Mutations in a minibinder directed at Buchnera aphidicola GrpE

The target is GrpE from Buchnera aphidicola, a nucleotide exchange factor for the chaperone DnaK.

The target sequence, which may cover only part of the protein, is: MKYEKKNNELHETKKNSKFYKIEKKIKILKKNIVELKKIEEKKIEKLFFRSEKDIQNAHKFSLETEISNFLPIIDSLERAIDTVKNMDSLIQEIPISLKLILNLLLNLLKEFHIRVIFDEKKLFNPDIHQAVVMIPSETIEKNNIISVMQKGYILHNRLLRAALVTVSSGKNKN

The starting design, a 65-residue minibinder, is: VRRRSRRERLRAAEAAQAIFKFAERFSRAGNPAGASPAERRRRRAAFKKLKKVLKKLLKALAEPD

Modelled complex:
Amino acid sequence: MKYEKKNNELHETKKNSKFYKIEKKIKILKKNIVELKKIEEKKIEKLFFRSEKDIQNAHKFSLETEISNFLPIIDSLERAIDTVKNMDSLIQEIPISLKLILNLLLNLLKEFHIRVIFDEKKLFNPDIHQAVVMIPSETIEKNNIISVMQKGYILHNRLLRAALVTVSSGKNKN
Amino acid sequence: VRRRSRRERLRAAEAAQAIFKFAERFSRAGNPAGASPAERRRRRAAFKKLKKVLKKLLKALAEPD
């Protein structure tokens, strides 16, 4: 009787200790699962935000190639206006219509966030300008643009075509 | 004089046709994401004005003297 009672209490104590250890381990694992879920949720949120930004950029620039291929046509229209303007003609309806079309076209490009690069008498910037030639100038400071030979264009924040410019080399010393 | 005028009318017609084709392609492709309803309305109005003037010019250039 004495030995059985002592053995039963030890067995109960050992049993309770085993269940207590298991319950502690379960609690720790549940806490770890909650922490991992929080980390995963933050990772998913970051990826979603980046993916949305990439989609927006793709839509912004979806027309880049078509616009770039059209720029020479705008150049040809401007040359045609200059040619017809110099005609000795009694009727000037054609030059007026061409100028109106150019203005409407340039306004349309503005609605698509296209800006023109036409920086006469400003500092040369190799990021958006391409120097064709450097020539001396008495009135234009060195490294400033004298004239724009061909207009450049920017779509939002991306260069479509650099402006072709002549740049001042400064005053002629001789 | 009449030959030179005909050549220049042909050049103007070719330019106007190229711009018209561009305006049609661009208006069909040009509804980028993020455009507001007001922006879309202004773009449609600008395309309409441009197409109208181009059609008038092309018609005038095609007519005989």

The site lies between target residues H59 and H113, a mostly helical stretch interrupted by a loop around M87 to I91. The binder has two helices joined by a loop, and at the outset it cannot be placed on the target with confidence. All structures and effects here are computational: a prediction, not an experiment, decides each outcome. Each trial mutates the running best, initially the starting design, and is compared with it.

Trial 1. K49E reverses a charge in the binder's second helix, where the lysine has no established partner. The mutation is predicted to leave the interaction with the target essentially alone. The binder's placement remains uncertain, and the glutamate is not kept.

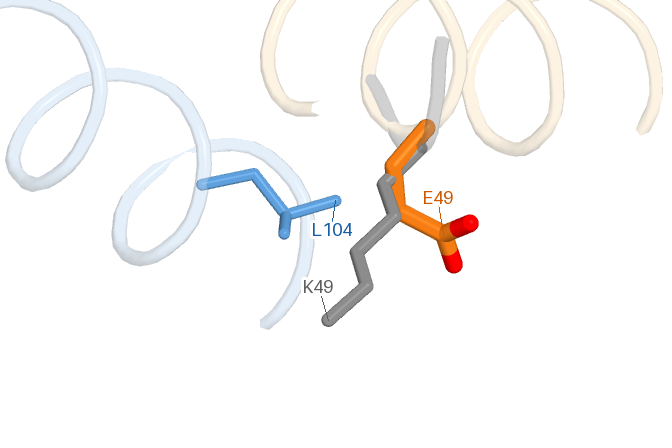
K49E beside target L104, with the old side chain in gray, the new one in orange and target residues in blue. These views use one predicted model apiece and draw its polar contacts as dashes; the text goes by what most predictions agree on, which may be fewer bonds.

Trial 2. G30L enlarges a residue in the binder's loop, while E39H and K49A remove charges from its second helix. None of the old residues has known contacts. The modelled consequence for complex formation is a loss, and the set is dropped. Replacing glycine may restrict the loop, but no mutation can be singled out.

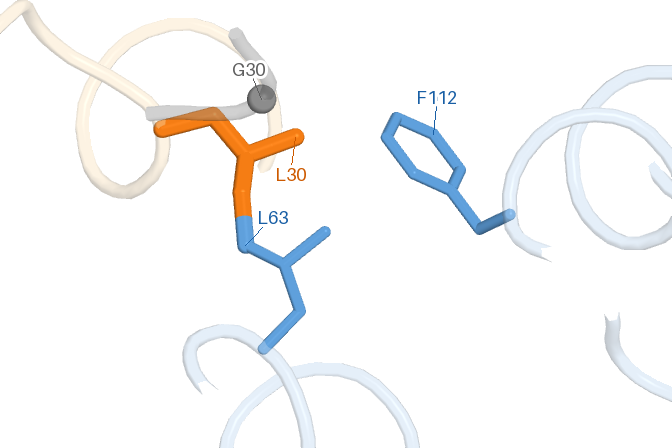
G30L with target L63 and F112.

Trial 3. R43L exchanges a second-helix arginine, whose contacts are unresolved, for a hydrophobic residue. What it produces is weaker predicted binding, so arginine stays. Leucine gives up both charge and hydrogen bonding, though without a reliable complex neither can be identified as the cause.

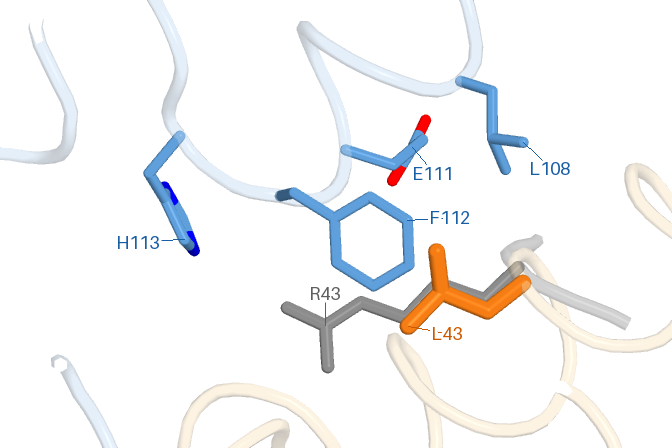
R43L with target L108, E111, F112 and H113.

Trial 4. I19Y and F22W enlarge two hydrophobic residues, neither with defined contacts, about a turn apart on the first helix. If the binder takes on both, its engagement with the target will likely be impaired. The pair is discarded. Two large rings may crowd one face of the helix, but their separate effects are unknown.

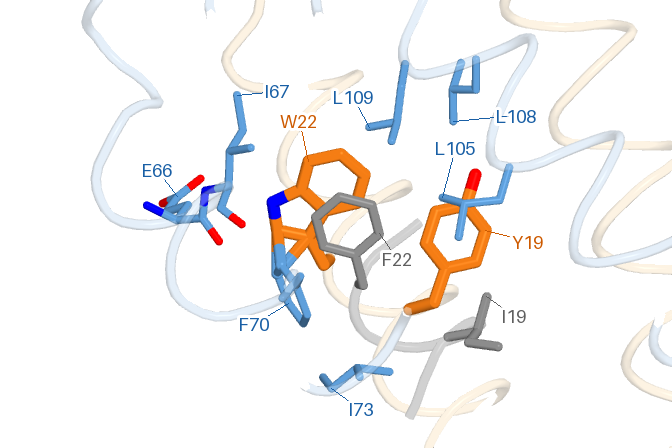
I19Y and F22W among target residues including F70, I73 and L105.

Trial 5. E8D and F26A shorten side chains in the first helix, and R42I removes a charge from the second. No partners can be assigned to the old residues. The combination is predicted to weaken the interaction and is set aside. Lost aromatic surface and aspartate's poor fit to helices are possible, untested reasons.

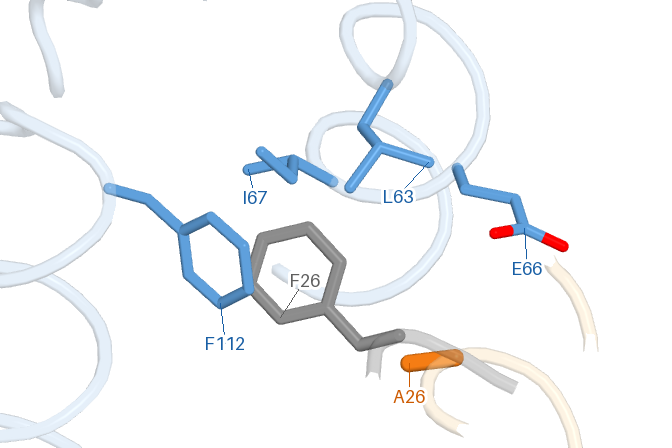
F26A with target L63, E66, I67 and F112.

Trial 6. A33E adds a charge to the loop, and L50M puts a more flexible side chain in the second helix, both at positions with unknown contacts. The computed effect on complex formation is a loss. The binder still lacks a dependable position that might explain this, and neither mutation is retained.

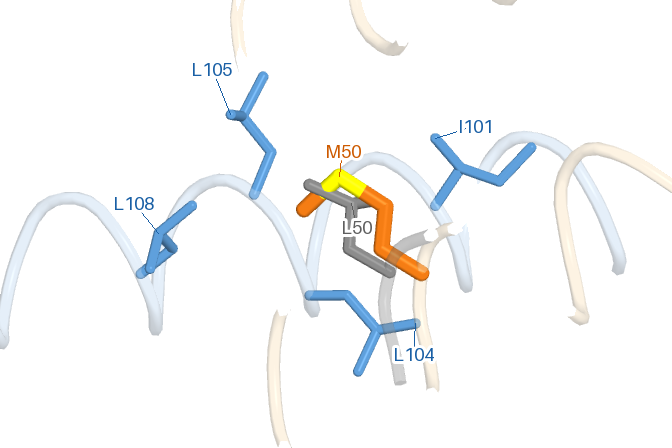
L50M with target I101, L104, L105 and L108.

Trial 7. R25W replaces a first-helix charge with a large ring, and V53I slightly enlarges a second-helix residue. Neither original has an identifiable partner. The pair yields weaker predicted binding and is rejected. Added hydrophobic surface does not suffice here to settle the binder on the target.

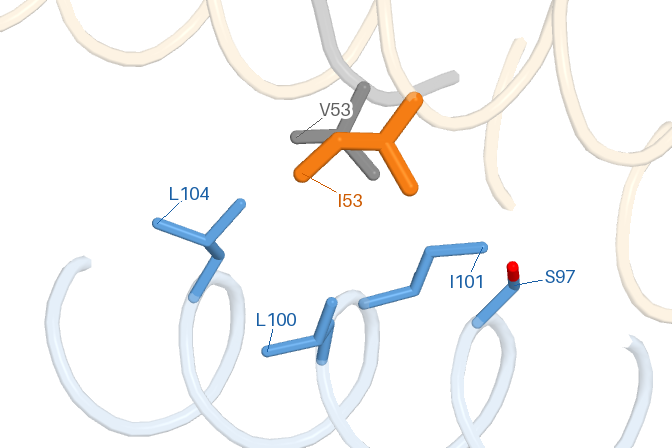
V53I with target S97, L100, I101 and L104.

Trial 8. R42W substitutes tryptophan for a second-helix arginine with undetermined contacts. With this mutation, engagement is expected to be impaired, and the starting design remains the running best. Position 42 may prefer a flexible, charged side chain, an inference compatible with trial 5 but without structural support at this stage.

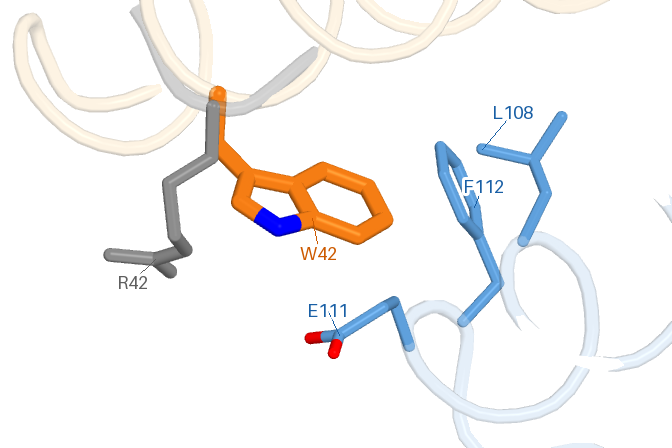
R42W with target L108, E111 and F112, the old binder laid onto the new pose.

Trial 9. K49Y places an aromatic ring at the second-helix lysine, which still has no assigned contacts. The mutation is predicted to weaken the interaction and is not adopted. Since glutamate was tolerated here, the ring's bulk or rigidity seems a likelier cause than the missing positive charge.

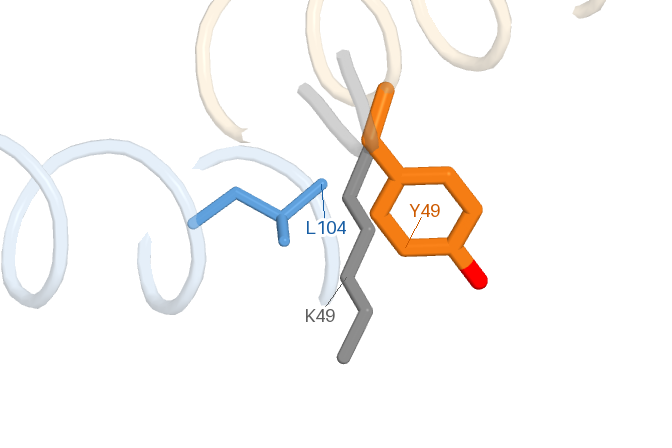
K49Y with target L104.

Trial 10. F47M removes a ring from the second helix, and P64L replaces a proline near the binder's C terminus. The contacts of both are unknown. In the model, the pair makes no appreciable difference to complex formation and is not kept. With both placements uncertain, this says little about what either position needs.

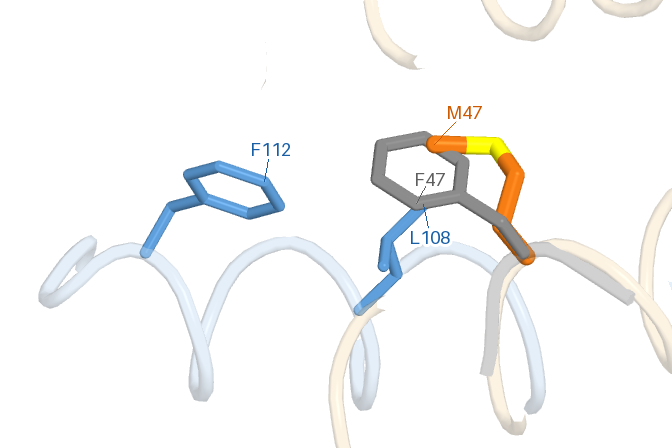
F47M with target L108 and F112.

Trial 11. E8A removes a charge from the first helix, and K49E reverses one in the second, again with no prior contacts to go on. Together they produce tighter predicted binding and give the new running best. The binder now adopts a credible pose: A8 grazes target T83, V84, M87 and L90, while E49 rests against target L104. Because K49E alone made no difference, E8A is implicated, by itself or in cooperation with it. A small, uncharged side chain probably suits this largely nonpolar patch better than an acid does.

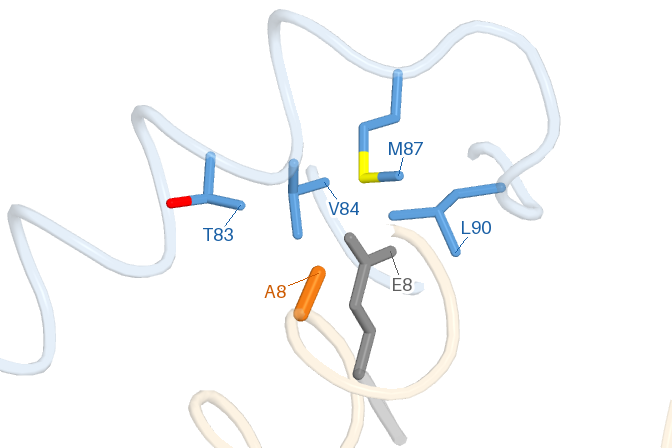
E8A with target T83, V84, M87 and L90.

Trial 12. R9N shortens a first-helix arginine that lightly touches target L90 and I94. L50F enlarges a second-helix leucine packed against target I101. If the binder takes on both, its engagement will likely be severely impaired. The pose is no longer reliable, and both mutations are discarded. Phenylalanine may fit poorly where leucine meets the target helix, but R9N could equally be responsible.

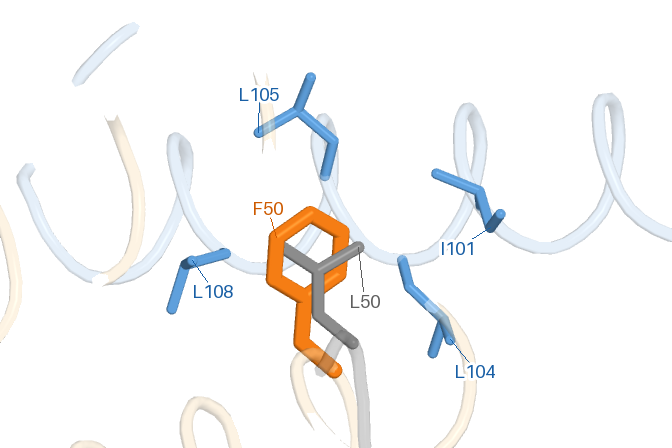
L50F with target I101, L104, L105 and L108.

Trial 13. S5E, A33E and A46K add charges to the first helix, loop and second helix, respectively. S5 brushes target M87, S89 and L90, A33 lies against target H59, and A46 just reaches target L108. The set is predicted to strengthen the interaction and is carried forward. E5 hydrogen-bonds to target S89 and packs against L90, while E33 only skims target H59. K46 lies along target L108 and E111, forming a salt bridge with the latter.

Elsewhere, binder A15 gains contact with target S76, binder F22 with target L105, and binder R43 forms a salt bridge with target E111. Binder E39 loses its hydrogen bond to target H113, and binder R42 its packing against target E111. Longer side chains that pack with their stems and pair with their tips plausibly help, although the credit cannot be divided.

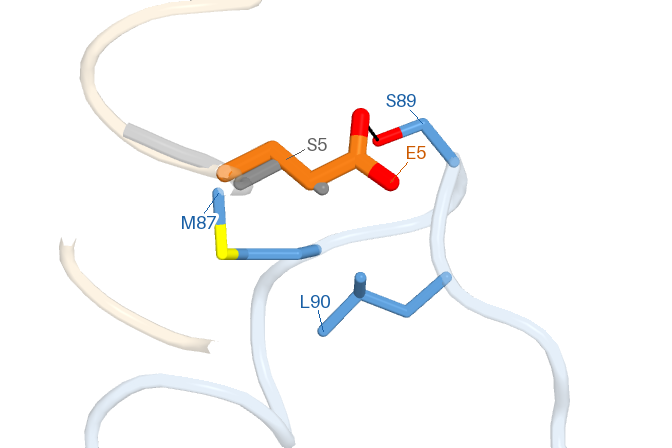
S5E with target M87, S89 and L90.

Trial 14. E5D shortens the glutamate that bonds to target S89 and leans on L90. R25V removes the first-helix arginine that forms a salt bridge with target E66. The predicted consequence for the complex is a loss, so the running best stands. D5 makes only glancing contact with target M87, D88 and S89, and V25 has no consistent partner. Both side chains appear too short for the old interactions, and either loss could matter.

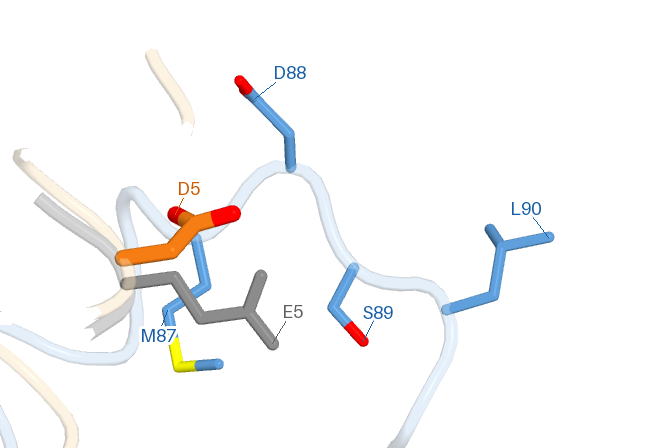
E5D with target M87, D88, S89 and L90.

Trial 15. R42Y replaces a second-helix arginine that only brushes target E111. The result is weaker modelled binding, and arginine is retained. Y42 packs against that glutamate and binder P32 meets target F112, but binder K46 loses both its packing and its salt bridge with target E111. The ring seems to displace a better partner. Tryptophan also fared poorly here, suggesting that a positive charge suits the neighbourhood better than an aromatic group.

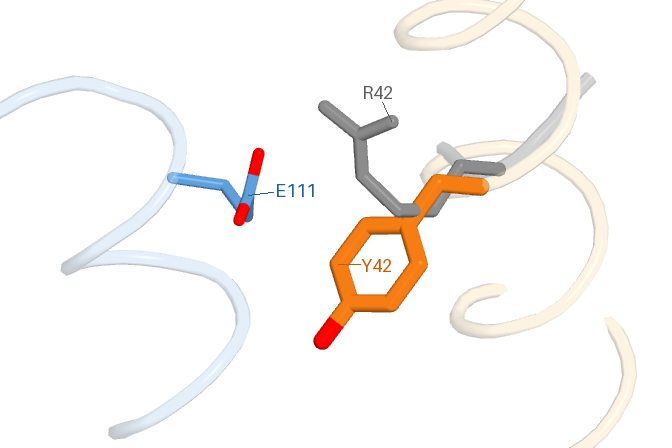
R42Y with target E111.

Trial 16. L57D introduces an acid at a second-helix leucine nestled among target I94, S97, L98 and I101. Engagement is expected to be greatly impaired, and the mutation is rejected. The model can no longer place the binder with confidence. Aspartate probably sacrifices the packing while forcing a charge into a hydrophobic patch, and it may also destabilize the helix.

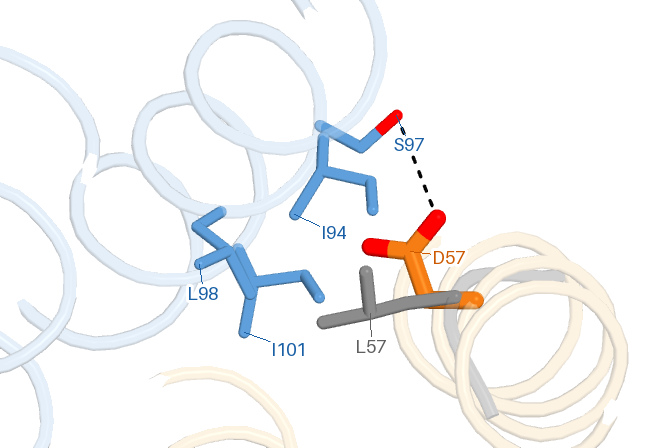
L57D with target I94, S97, L98 and I101.

Trial 17. F22W enlarges the first-helix ring that sits against target F70 and L105. The mutation is predicted to strengthen the interaction greatly and joins the running best. W22 keeps those contacts and extends to target L108 and L109. Binder I19 loses contact with target I73, binder L50 with target I101, and binder R43 loses its salt bridge to target E111. Fuller occupation of the hydrophobic space apparently outweighs these costs. The same mutation accompanied a predicted loss in trial 4, which may reflect I19Y or the different background of the starting design.

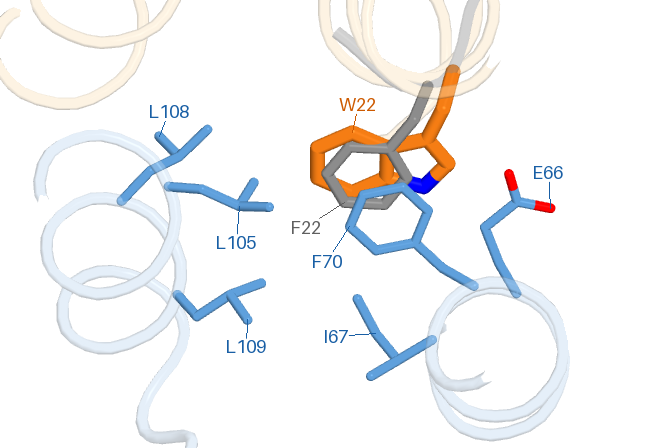
F22W with target E66, I67, F70, L105, L108 and L109.

Trial 18. A15I enlarges a first-helix alanine lying against target S76 and L77. A60R lengthens a second-helix alanine with no persistent contact. The computed effect on complex formation is a gain, and both are kept. I15 meets the same target residues with more hydrophobic surface, and R60 packs against target E93 and forms a salt bridge with it. Binder L50 also gains target L105. In exchange, binder R11 loses a hydrogen bond to target T83, binder I19 its contact with target L77, and binder K46 its salt bridge to target E111. Closer packing and the new charge pair may both contribute, but neither is isolated.

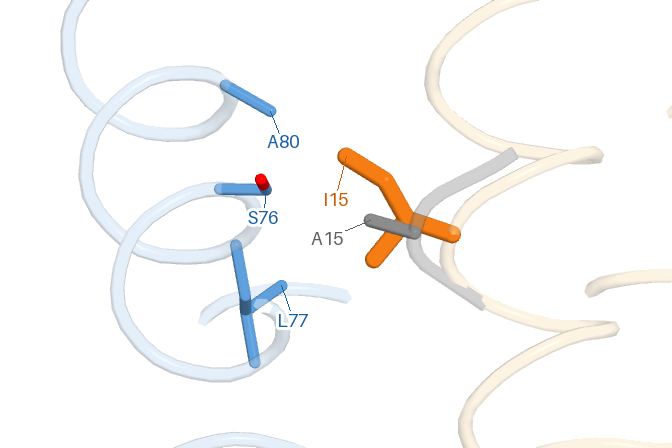
A15I with target S76, L77 and A80.

Trial 19. R4D reverses a charge near the start of the first helix, where arginine grazes target M87. Predicted binding is essentially unaltered, and the running best is unchanged. D4 touches that methionine just as lightly, and binder R9 settles against target L90. Position 4 seems too peripheral for its charge to matter much.

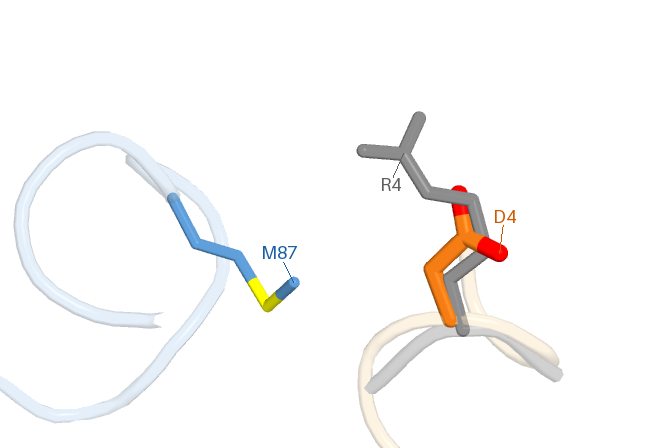
R4D with target M87.

The best design overall comes from trial 18 and carries S5E, E8A, A15I, F22W, A33E, A46K, K49E and A60R. Its interface is modelled with confidence, and its predicted binding is far better than that of the starting design.

Its sequence is: VRRRERRARLRAAEIAQAIFKWAERFSRAGNPEGASPAERRRRRAKFKELKKVLKKLLKRLAEPD

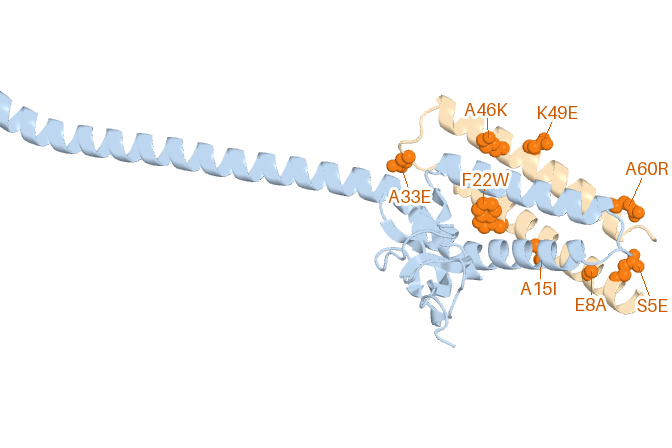
The final complex, with the target in pale blue, the binder in pale orange and side chains that differ from the start as orange spheres.

For this target, the predictions favor a hydrophobic face spread over both binder helices. The clearest preferences are tryptophan at position 22, against target F70, L105, L108 and L109, and leucine at 57, against target I94, S97 and L98. Around them, binder I15 and I19 meet target L77 and F70, respectively, F26 and F47 share target F112, and L50, V53 and L54 cover the target helix from L100 to L105. These supporting roles rest mainly on modelled contacts. Position 8 appears to need a small, uncharged residue beside target M87.

At the margins, the predictions favor long polar side chains. Binder R25, R42 and R60 pair with target E66, E111 and E93, respectively, while R43 hydrogen-bonds to the backbone of target E111 and K46 packs against that residue. Binder E33 hydrogen-bonds to target H59, and binder E5 and E49 rest on target L90 and L104. The changes to avoid are an acid at 57, aromatic rings at 42 or 49, leucine at 43 and, less certainly, shorter side chains at 5 and 25 or extra bulk at 19 and 50.